Interviewer: The target is an EfeO-type cupredoxin-like domain-containing protein from Mycobacteriaceae.

Target sequence: MIEGMGFSALGPVAPGTQITIVNNDEVEHSVTSRTKGVFDVHVEGKERATLTAPQEPGEYPFYCLYHPAMLGTLTVK

Starting antibody Fv: VH: QVQLQESGPGLVKPSETLSLTCTVSGFSLTDSYLHWVRQAPGKGLEWLGVIFLIEDTLYNTPFTSRLTISVDTSKNQFSLKLSSVTAADTAVYYCARKEEHGLDHWGQGTLVTVSS VL: EIVLTQSPDFQSVTPKEKVTITCRASQSIVISLHWYQQKPDQSPKLLIKHATTLQSGIPSRFSGSGSGTDFTLTINSLEAEDAATYYCQQTFSYPYTFGQGTKLEIK

Predicted starting complex, target first:
């Protein structure tokens, strides 16, 4: 979930889990991995989109391309 | 295949309500964000509003008091009503679908003339 | 409200030439800019999304560039069928807005 220019916490997910990204703000955000090419999901305001969790277990730091100070981490176990 | 088709009266009298329907096929209304865009003759495109997931709407600022966008899932239709029209509302009206990014499918457009 | 200003408003062009159209946003929209083509008496057609990504089915002679406030649509070797009006659109924030359009005609 994205709200108030921030990412809500998400617990660990299994590889390949379909994660719904819900943008409750009226501005566009993204869930973009710091590791190039792993995931890059963009969501316009008030919309939702799907992120498929990476197949390799690990920690995946991510940020919003539109607001680089918005940070999060996806844990795959 | 995705299709959108606008329908409604081509002529509306000033002060009355313009009412249009967009009939859709090839996608689920609940999986798309549905927009109305208009274009006055010889002019550019003007975004009117969107309906999200059949319940929530956002309208362009000049239209917040006059515009209603709604959905009828049983008929695969979504609709536009614009009240208190004037000659400035004469335009081609398009319904459009946003699946991922950008308005990726458009209807053919329907001209509505506001004339007394 | 984010205003998009296109340049030029009109351009008369020769086939096979390279054509550039610009779009300037009144504030940064990062990459949230899309390009549409509208041929006479037709509905608009999405060409490019998020500044640079070519929509499926669009010829590779079309390309987009830019980020922040300054964006460019390029047609590398103009074809006669490219005579149309081109619009940029931002979807960074509501309300969504379009540029005023750039009309291309063939000499």
């Amino acid at each position: 979930m994205i709200e108030g220019m921030g990412f809500s916490a998400l617990g660990p997910v299994a590889p390949g889990t379909q994660i719904t990204i819900v943008n409750n703000d009226e501005v566009e955000h993204s869930v973009t991995s710091r590791t190039k090419g792993v995931f890059d999901v963009h969501v316009e305001g008030k919309e939702r989109a799907t992120l498929t969790a990476p197949q390799e277990p690990g920690e995946y730091p991510f940020y919003c391309l539109y607001h680089p100070a918005m940070l999060g981490t996806l844990t795959v176990k | 295949q995705v299709q959108l088709q606008e329908s409604g009266p081509g002529l509306v009298k000033p002060s009355e309500t313009l009412s249009l329907t967009c009939t859709v096929s090839g996608f689920s209304l609940t999986d798309s964000y549905l927009h109305w865009v208009r274009q006055a003759p010889g002019k550019g495109l003007e975004w009117l509003g969107v309906i999200f997931l059949i319940e929530d709407t956002l309208y362009n600022t000049p239209f917040t008091s006059r515009l209603t966008i709604s959905v009828d899932t049983s008929k695969n239709q979504f609709s536009l009503k614009l009240s208190s029209v004037t000659a400035a509302d004469t335009a081609v009206y398009y319904c459009a679908r946003k699946e991922e990014h950008g308005l990726d499918h458009w209807g053919q457009g329907t001209l509505v003339t506001v004339s007394s | 409200e984010i205003v998009l200003t296109q340049s030029p408003d009109f351009q008369s062009v020769t086939p096979k030439e390279k054509v550039t159209i610009t779009c300037r946003a009144s504030q940064s929209i990062v990459i949230s800019l899309h390009w549409y083509q509208q041929k006479p008496d037709q509905s608009p057609k999405l060409l490019i999304k998020h500044a640079t990504t070519l929509q499926s089915g669009i010829p590779s002679r079309f390309s987009g560039s830019g980020s922040g406030t300054d964006f460019t649509l390029t047609i590398n070797s103009l074809e006669a069928e490219d005579a149309a009006t081109y619009y940029c659109q931002q979807t960074f924030s509501y309300p969504y807005t379009f540029g005023q359009g750039t009309k291309l005609e063939i000499k």

Every structure and binding outcome here comes from prediction, not measurement.

What does H:Tyr33Arg do, with H: and L: marking the antibody's heavy and light chains, each numbered sequentially?

Designer: Predicted affinity rises. The tyrosine rests against target Glu47 and hydrogen-bonds to the backbone of target Arg48. Arginine keeps the Glu47 contact and trades the hydrogen bond for a salt bridge to that glutamate. The charge pairing probably helps in this background, and the variant becomes the baseline.

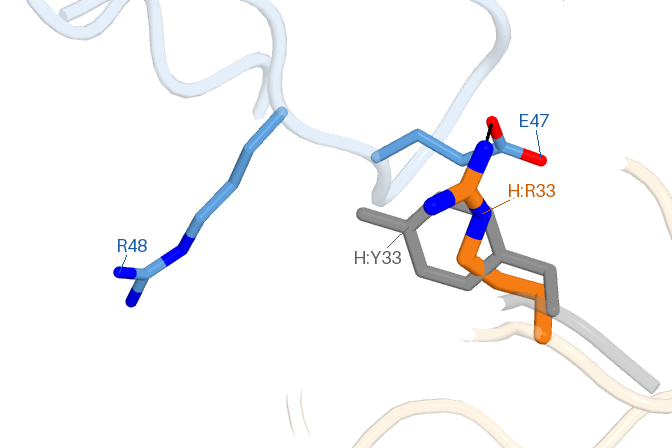
H:Tyr33Arg is shown with the old side chain gray, the new one orange, and target Glu47 and Arg48 blue. In every panel, a dashed line is a polar contact in that particular model; the discussion ignores those that don't recur across predictions.

Interviewer: Leaving target residues unprefixed, what about H:His101Phe/L:Ser93Asn/L:Tyr96Arg?

Designer: It is a predicted gain, and all three substitutions join the baseline. H:Phe101 lies against His42 and Glu44 as the histidine does, but cannot hydrogen-bond to Glu44. L:Arg96 forms a salt bridge with Glu44, which the tyrosine only grazes, and L:Asn93 preserves the contact with Val27. The new charge pair is a plausible contributor, though no substitution can take individual credit.

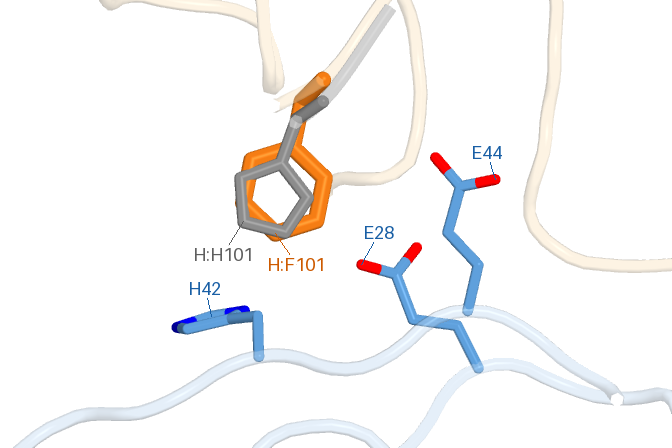
H:His101Phe is shown beside target Glu28, His42 and Glu44.

Interviewer: How does H:Phe52Asn/L:Thr91Tyr/L:Tyr94Leu fare?

Designer: Predicted binding is far weaker, and the baseline stands. The variant removes the aromatic rings that meet Lys46, Glu26 and Gly45, and adds bulk near Glu28 and Glu44. No reliable bound arrangement emerges, so the new contacts are unknown.

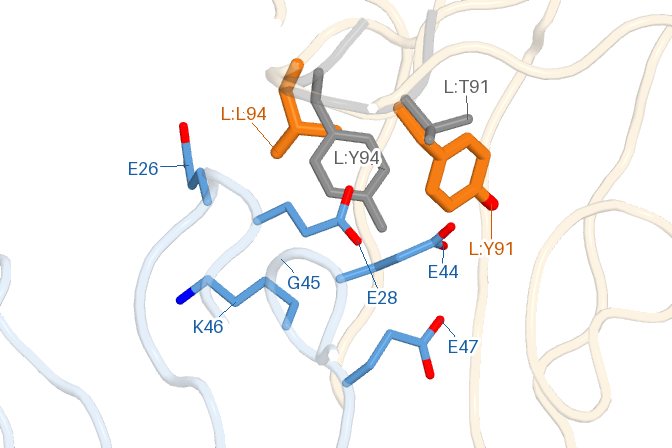
L:Tyr94Leu and L:Thr91Tyr appear with target Glu26, Glu28, Glu44 and Gly45.

Interviewer: And H:Leu58Val?

Designer: It is predicted to be neutral. Leucine skims Glu26 and Lys46, while the shorter valine settles against Lys46, and L:Thr91 gains a hydrogen bond to Glu44. This peripheral position seems to accept either aliphatic side chain. The baseline keeps leucine.

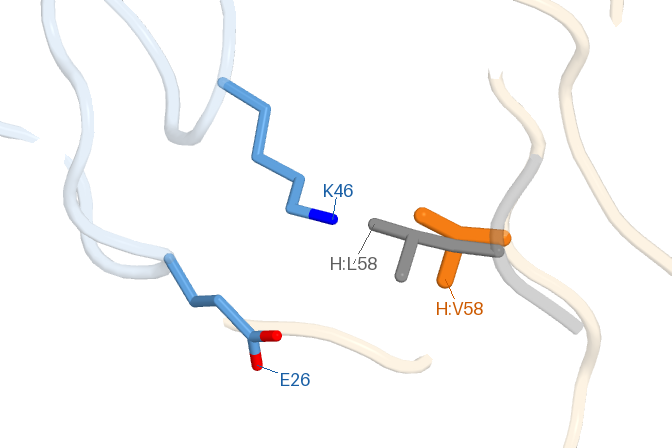
H:Leu58Val is drawn near target Glu26 and Lys46.

Interviewer: What happens with L:His50Tyr?

Designer: Predicted affinity falls. Histidine hydrogen-bonds to Glu28 and Tyr66 and leans on His42. Tyrosine holds on to Glu28 alone, and although L:Ser32 picks up a bond to Tyr66, H:Phe101 loses its contacts with His42 and Glu44. The larger ring may disturb this cluster, so histidine stays.

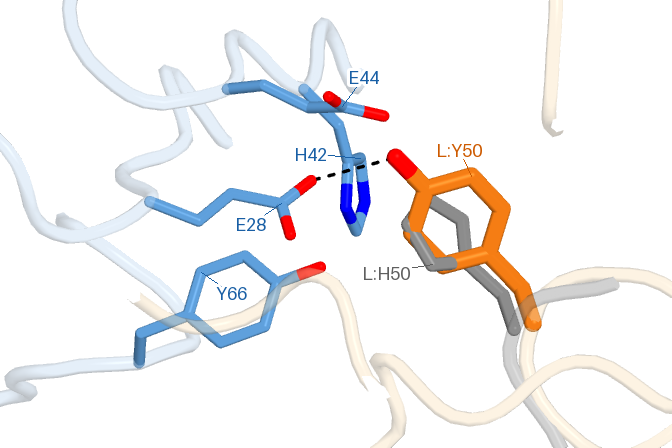
L:His50Tyr is shown among target Glu28, His42, Glu44 and Tyr66.

Interviewer: What does L:Tyr94Leu do on its own?

Designer: The modelled interaction gets weaker, so it is not kept. Tyrosine, in the third light-chain binding loop, lies across Glu26 and Gly45 and hydrogen-bonds to the Gly45 backbone. Leucine touches Glu26 and Lys46 but has no polar group for that bond. The heavy chain also gains contacts with Arg48 while losing some with Lys46 and Glu47, suggesting a shifted fit.

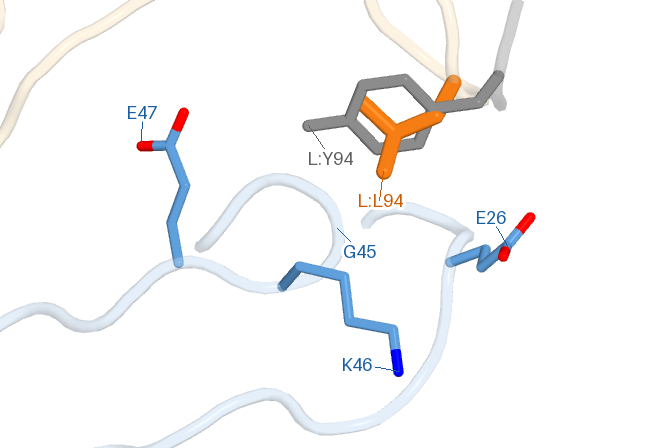
L:Tyr94Leu appears beside target Glu26, Gly45, Lys46 and Glu47.

Interviewer: What about H:Phe52Ser/L:Ser32Lys/L:Phe92Thr?

Designer: It gives a large predicted loss and is set aside. Small polar residues replace the rings that cover Lys46 and the Val27, Tyr66 and His67 patch, while a long lysine replaces the serine bonded to Glu28. Lost packing could be responsible, but the modelled complex is too uncertain to show the new contacts.

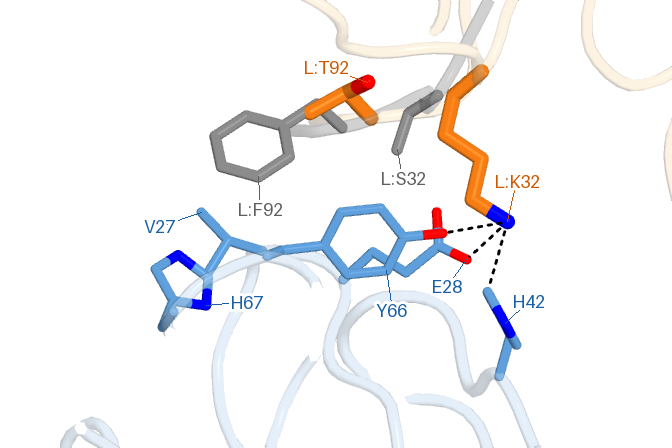
L:Phe92Thr and L:Ser32Lys are drawn with target Val27, Glu28, His42, Tyr66 and His67.

Interviewer: And L:Ser32Asn/L:His50Arg/L:Tyr94Asn?

Designer: Predicted affinity falls sharply, leaving the baseline unchanged. The original residues together supply hydrogen bonds to Glu28, Tyr66 and the Gly45 backbone. Their replacements are also polar but differ in reach and shape. The antibody cannot be placed with confidence, so the cause stays unresolved.

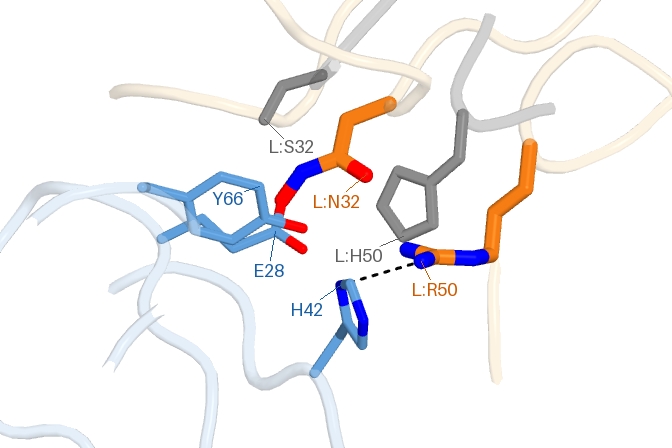
L:His50Arg and L:Ser32Asn are shown near target Glu28, His42 and Tyr66.

Interviewer: How does L:Tyr94Thr compare with the baseline?

Designer: It is predicted to be strongly deleterious and is dropped. Threonine only brushes Glu26 and loses both the packing and the hydrogen bond at Gly45, probably because it is too short. New heavy-chain contacts with Lys46 and Arg48 do not appear to compensate.

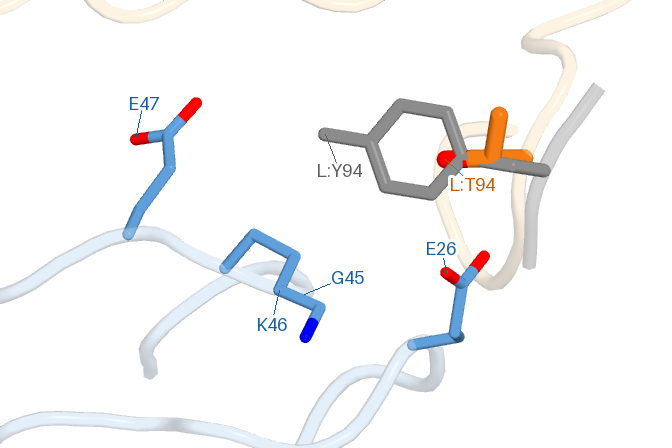
L:Tyr94Thr is drawn beside target Glu26, Gly45, Lys46 and Glu47.

Interviewer: What follows from L:Ile31Leu?

Designer: Predicted binding is weaker. Isoleucine, in the first light-chain loop, nestles against the hydrophobic pair Leu65 and Tyr66, whereas leucine hardly reaches Tyr66. The two side chains are the same size, so the position of the branch seems to matter. Isoleucine remains.

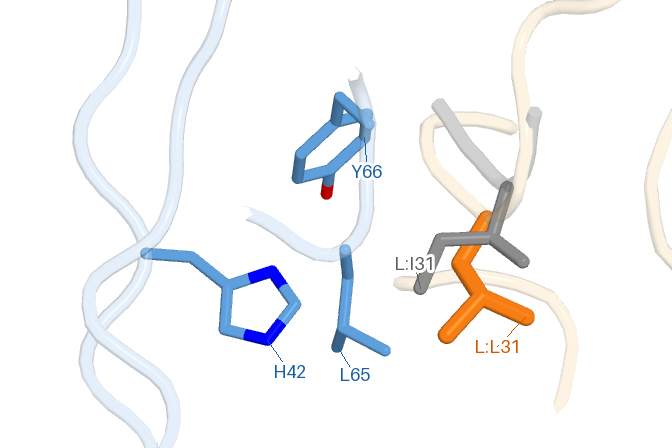
L:Ile31Leu appears with target His42, Leu65 and Tyr66.

Interviewer: What about H:Phe101Tyr/H:Gly102Arg/L:Phe92Val?

Designer: The modelled interaction gets much weaker, and none of these is kept. H:Arg102 forms salt bridges with Glu28 and Glu44, where glycine has no lasting contact. However, H:Tyr101 leaves His42 and only grazes Glu44. L:Val92 retains the backbone hydrogen bond to Glu28 but gives up Val27, Tyr66 and His67. The added charge pairs apparently cannot make up for the lost aromatic packing.

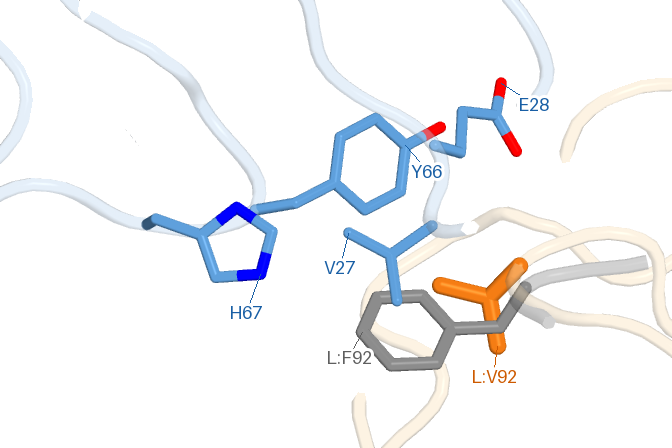
L:Phe92Val is shown against target Val27, Glu28, Tyr66 and His67.

Interviewer: And L:His50Ser?

Designer: It brings a predicted loss, so the baseline holds. Serine maintains none of histidine's contacts with Glu28, His42 and Tyr66, and L:Ile31 moves from Leu65 and Tyr66 to His42. Taken with the tyrosine variant, this suggests that the site suits histidine's particular size and hydrogen-bonding geometry.

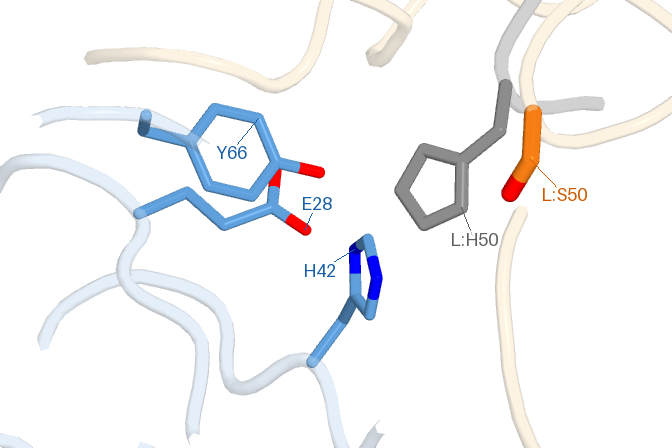
L:His50Ser is drawn among target Glu28, His42 and Tyr66.

Interviewer: What does L:Tyr94Asn do alone?

Designer: Predicted binding is much weaker, and tyrosine stays. Asparagine hydrogen-bonds to Glu26 and the Gly45 backbone, but the ring's packing disappears, as do some contacts elsewhere, including L:Ile31 with Tyr66. Since leucine costs less than asparagine or threonine, a broad nonpolar surface may matter more here than hydrogen bonding alone.

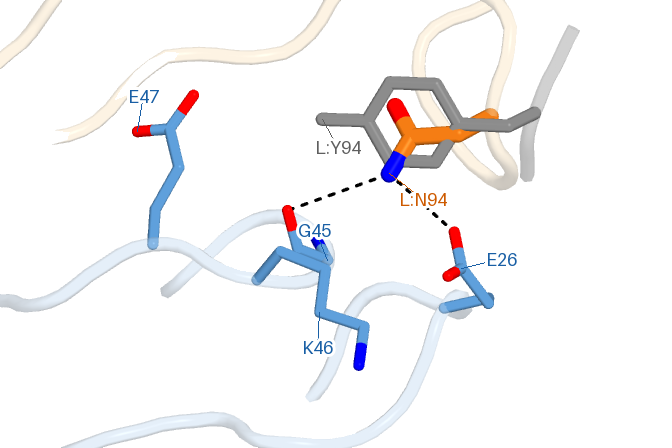
L:Tyr94Asn appears near target Glu26, Gly45, Lys46 and Glu47.

Interviewer: How does H:Ile54Lys/H:Phe101Leu/L:Ser32Ala fare?

Designer: Predicted affinity falls, and the variant is not adopted. Neither H:Ile54 nor its lysine replacement engages the target consistently. H:Leu101 loses the ring's contacts with His42 and Glu44, while L:Ala32 touches Tyr66 but lacks the hydroxyl that bonds to Glu28. Either loss could contribute, even though L:Thr91 picks up contacts with Glu28 and Glu44.

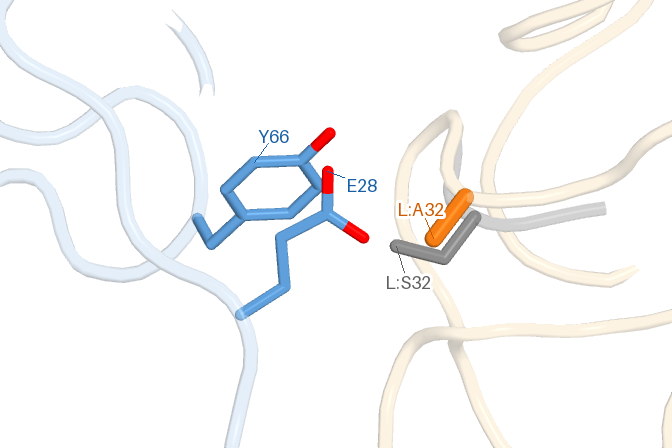
L:Ser32Ala is shown with target Glu28 and Tyr66.

Interviewer: What happens with L:Thr91Asn?

Designer: It is predicted to be deleterious, so threonine remains. Threonine makes only glancing contact with Glu28 and Glu44, whereas asparagine hydrogen-bonds to both and sits against Glu44. Those contacts look favorable and do not explain the result.

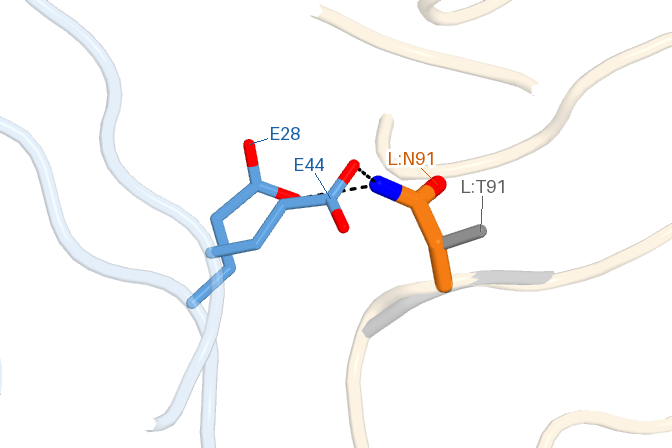
L:Thr91Asn is drawn beside target Glu28 and Glu44.

Interviewer: And L:Ile31Trp?

Designer: There is a large predicted loss, and the baseline keeps isoleucine. Tryptophan still meets Leu65 and Tyr66, and adds a His42 contact and a hydrogen bond to Tyr66. The contacts alone do not account for the loss, though a need for isoleucine's shape would fit both this and the leucine variant.

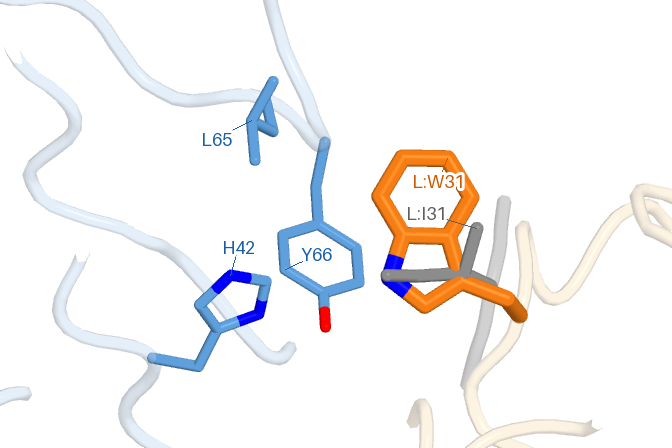
L:Ile31Trp appears among target His42, Leu65 and Tyr66.

Interviewer: What about H:Arg33Tyr, which restores the starting residue?

Designer: Predicted binding is stronger, and this becomes the baseline. Tyrosine gives up the salt bridge to Glu47 but stays against that residue and recovers the hydrogen bond to the Arg48 backbone. H:Lys98 also gains packing with Glu47. Arginine is favored in the starting background, so the preference appears to depend on the three substitutions adopted since. Perhaps L:Arg96 makes another positive charge in this region less useful.

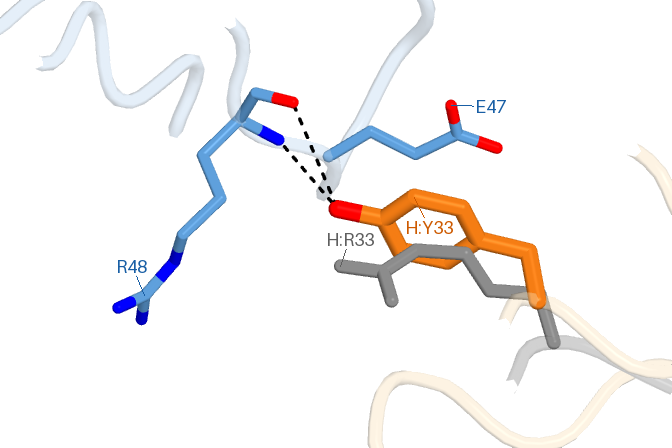
H:Arg33Tyr is shown beside target Glu47 and Arg48.

Interviewer: What does H:Phe52Leu do?

Designer: Predicted affinity is about unchanged. Phenylalanine rests on Lys46 and Glu47, and leucine only skims them, but H:Leu58 gains contact with Lys46, which may compensate. The baseline retains phenylalanine.

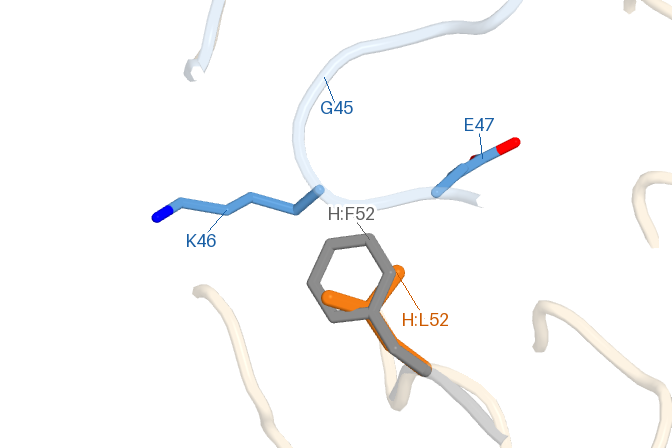
H:Phe52Leu is drawn with target Gly45, Lys46 and Glu47.

Interviewer: Which design is best overall?

Designer: The one carrying H:His101Phe/L:Ser93Asn/L:Tyr96Arg. Its predicted binding is far stronger than that of the starting antibody, and its interface is modelled with confidence.

Its sequence is: VH: QVQLQESGPGLVKPSETLSLTCTVSGFSLTDSYLHWVRQAPGKGLEWLGVIFLIEDTLYNTPFTSRLTISVDTSKNQFSLKLSSVTAADTAVYYCARKEEFGLDHWGQGTLVTVSS VL: EIVLTQSPDFQSVTPKEKVTITCRASQSIVISLHWYQQKPDQSPKLLIKHATTLQSGIPSRFSGSGSGTDFTLTINSLEAEDAATYYCQQTFNYPRTFGQGTKLEIK

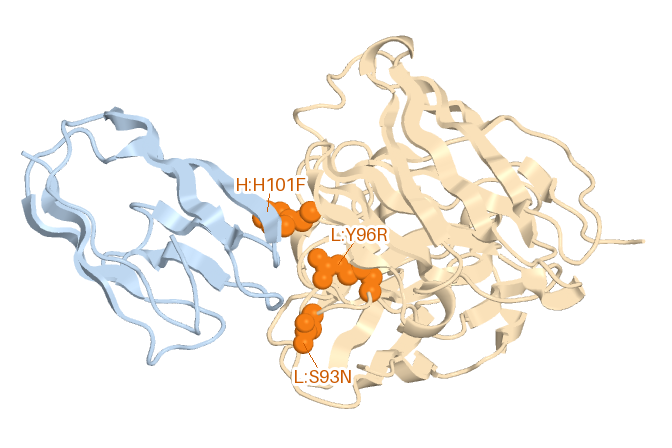
The final complex shows the target in pale blue and the antibody in pale orange, with side chains that differ from the start as orange spheres.

Interviewer: What does this target want from a binder?

Designer: The predictions favor well-fitted rings combined with selectively placed positive charge. On the light chain, they favor aromatic L:Tyr94 across Glu26 and Gly45, beta-branched L:Ile31 against Leu65 and Tyr66, and L:His50 hydrogen-bonding to Glu28 and Tyr66. Single substitutions support each of these. Evidence for aromatic L:Phe92 over Val27, Tyr66 and His67, small polar L:Ser32 at Glu28, L:Asn93 at Val27 and H:Phe101 against His42 comes only from combined variants.

In the favored design, L:Arg96 pairs with Glu44 and H:Lys98 with Glu47, and in that setting H:Tyr33, bonded to the Arg48 backbone, is preferred to arginine. H:Phe52 and H:Leu58 each tolerate a somewhat smaller hydrophobic residue.

The predictions argue against replacing L:Tyr94 with a short polar side chain, reshaping L:Ile31 or L:His50, and sacrificing packing for extra salt bridges or hydrogen bonds. On this surface, added contacts can still accompany weaker predicted binding.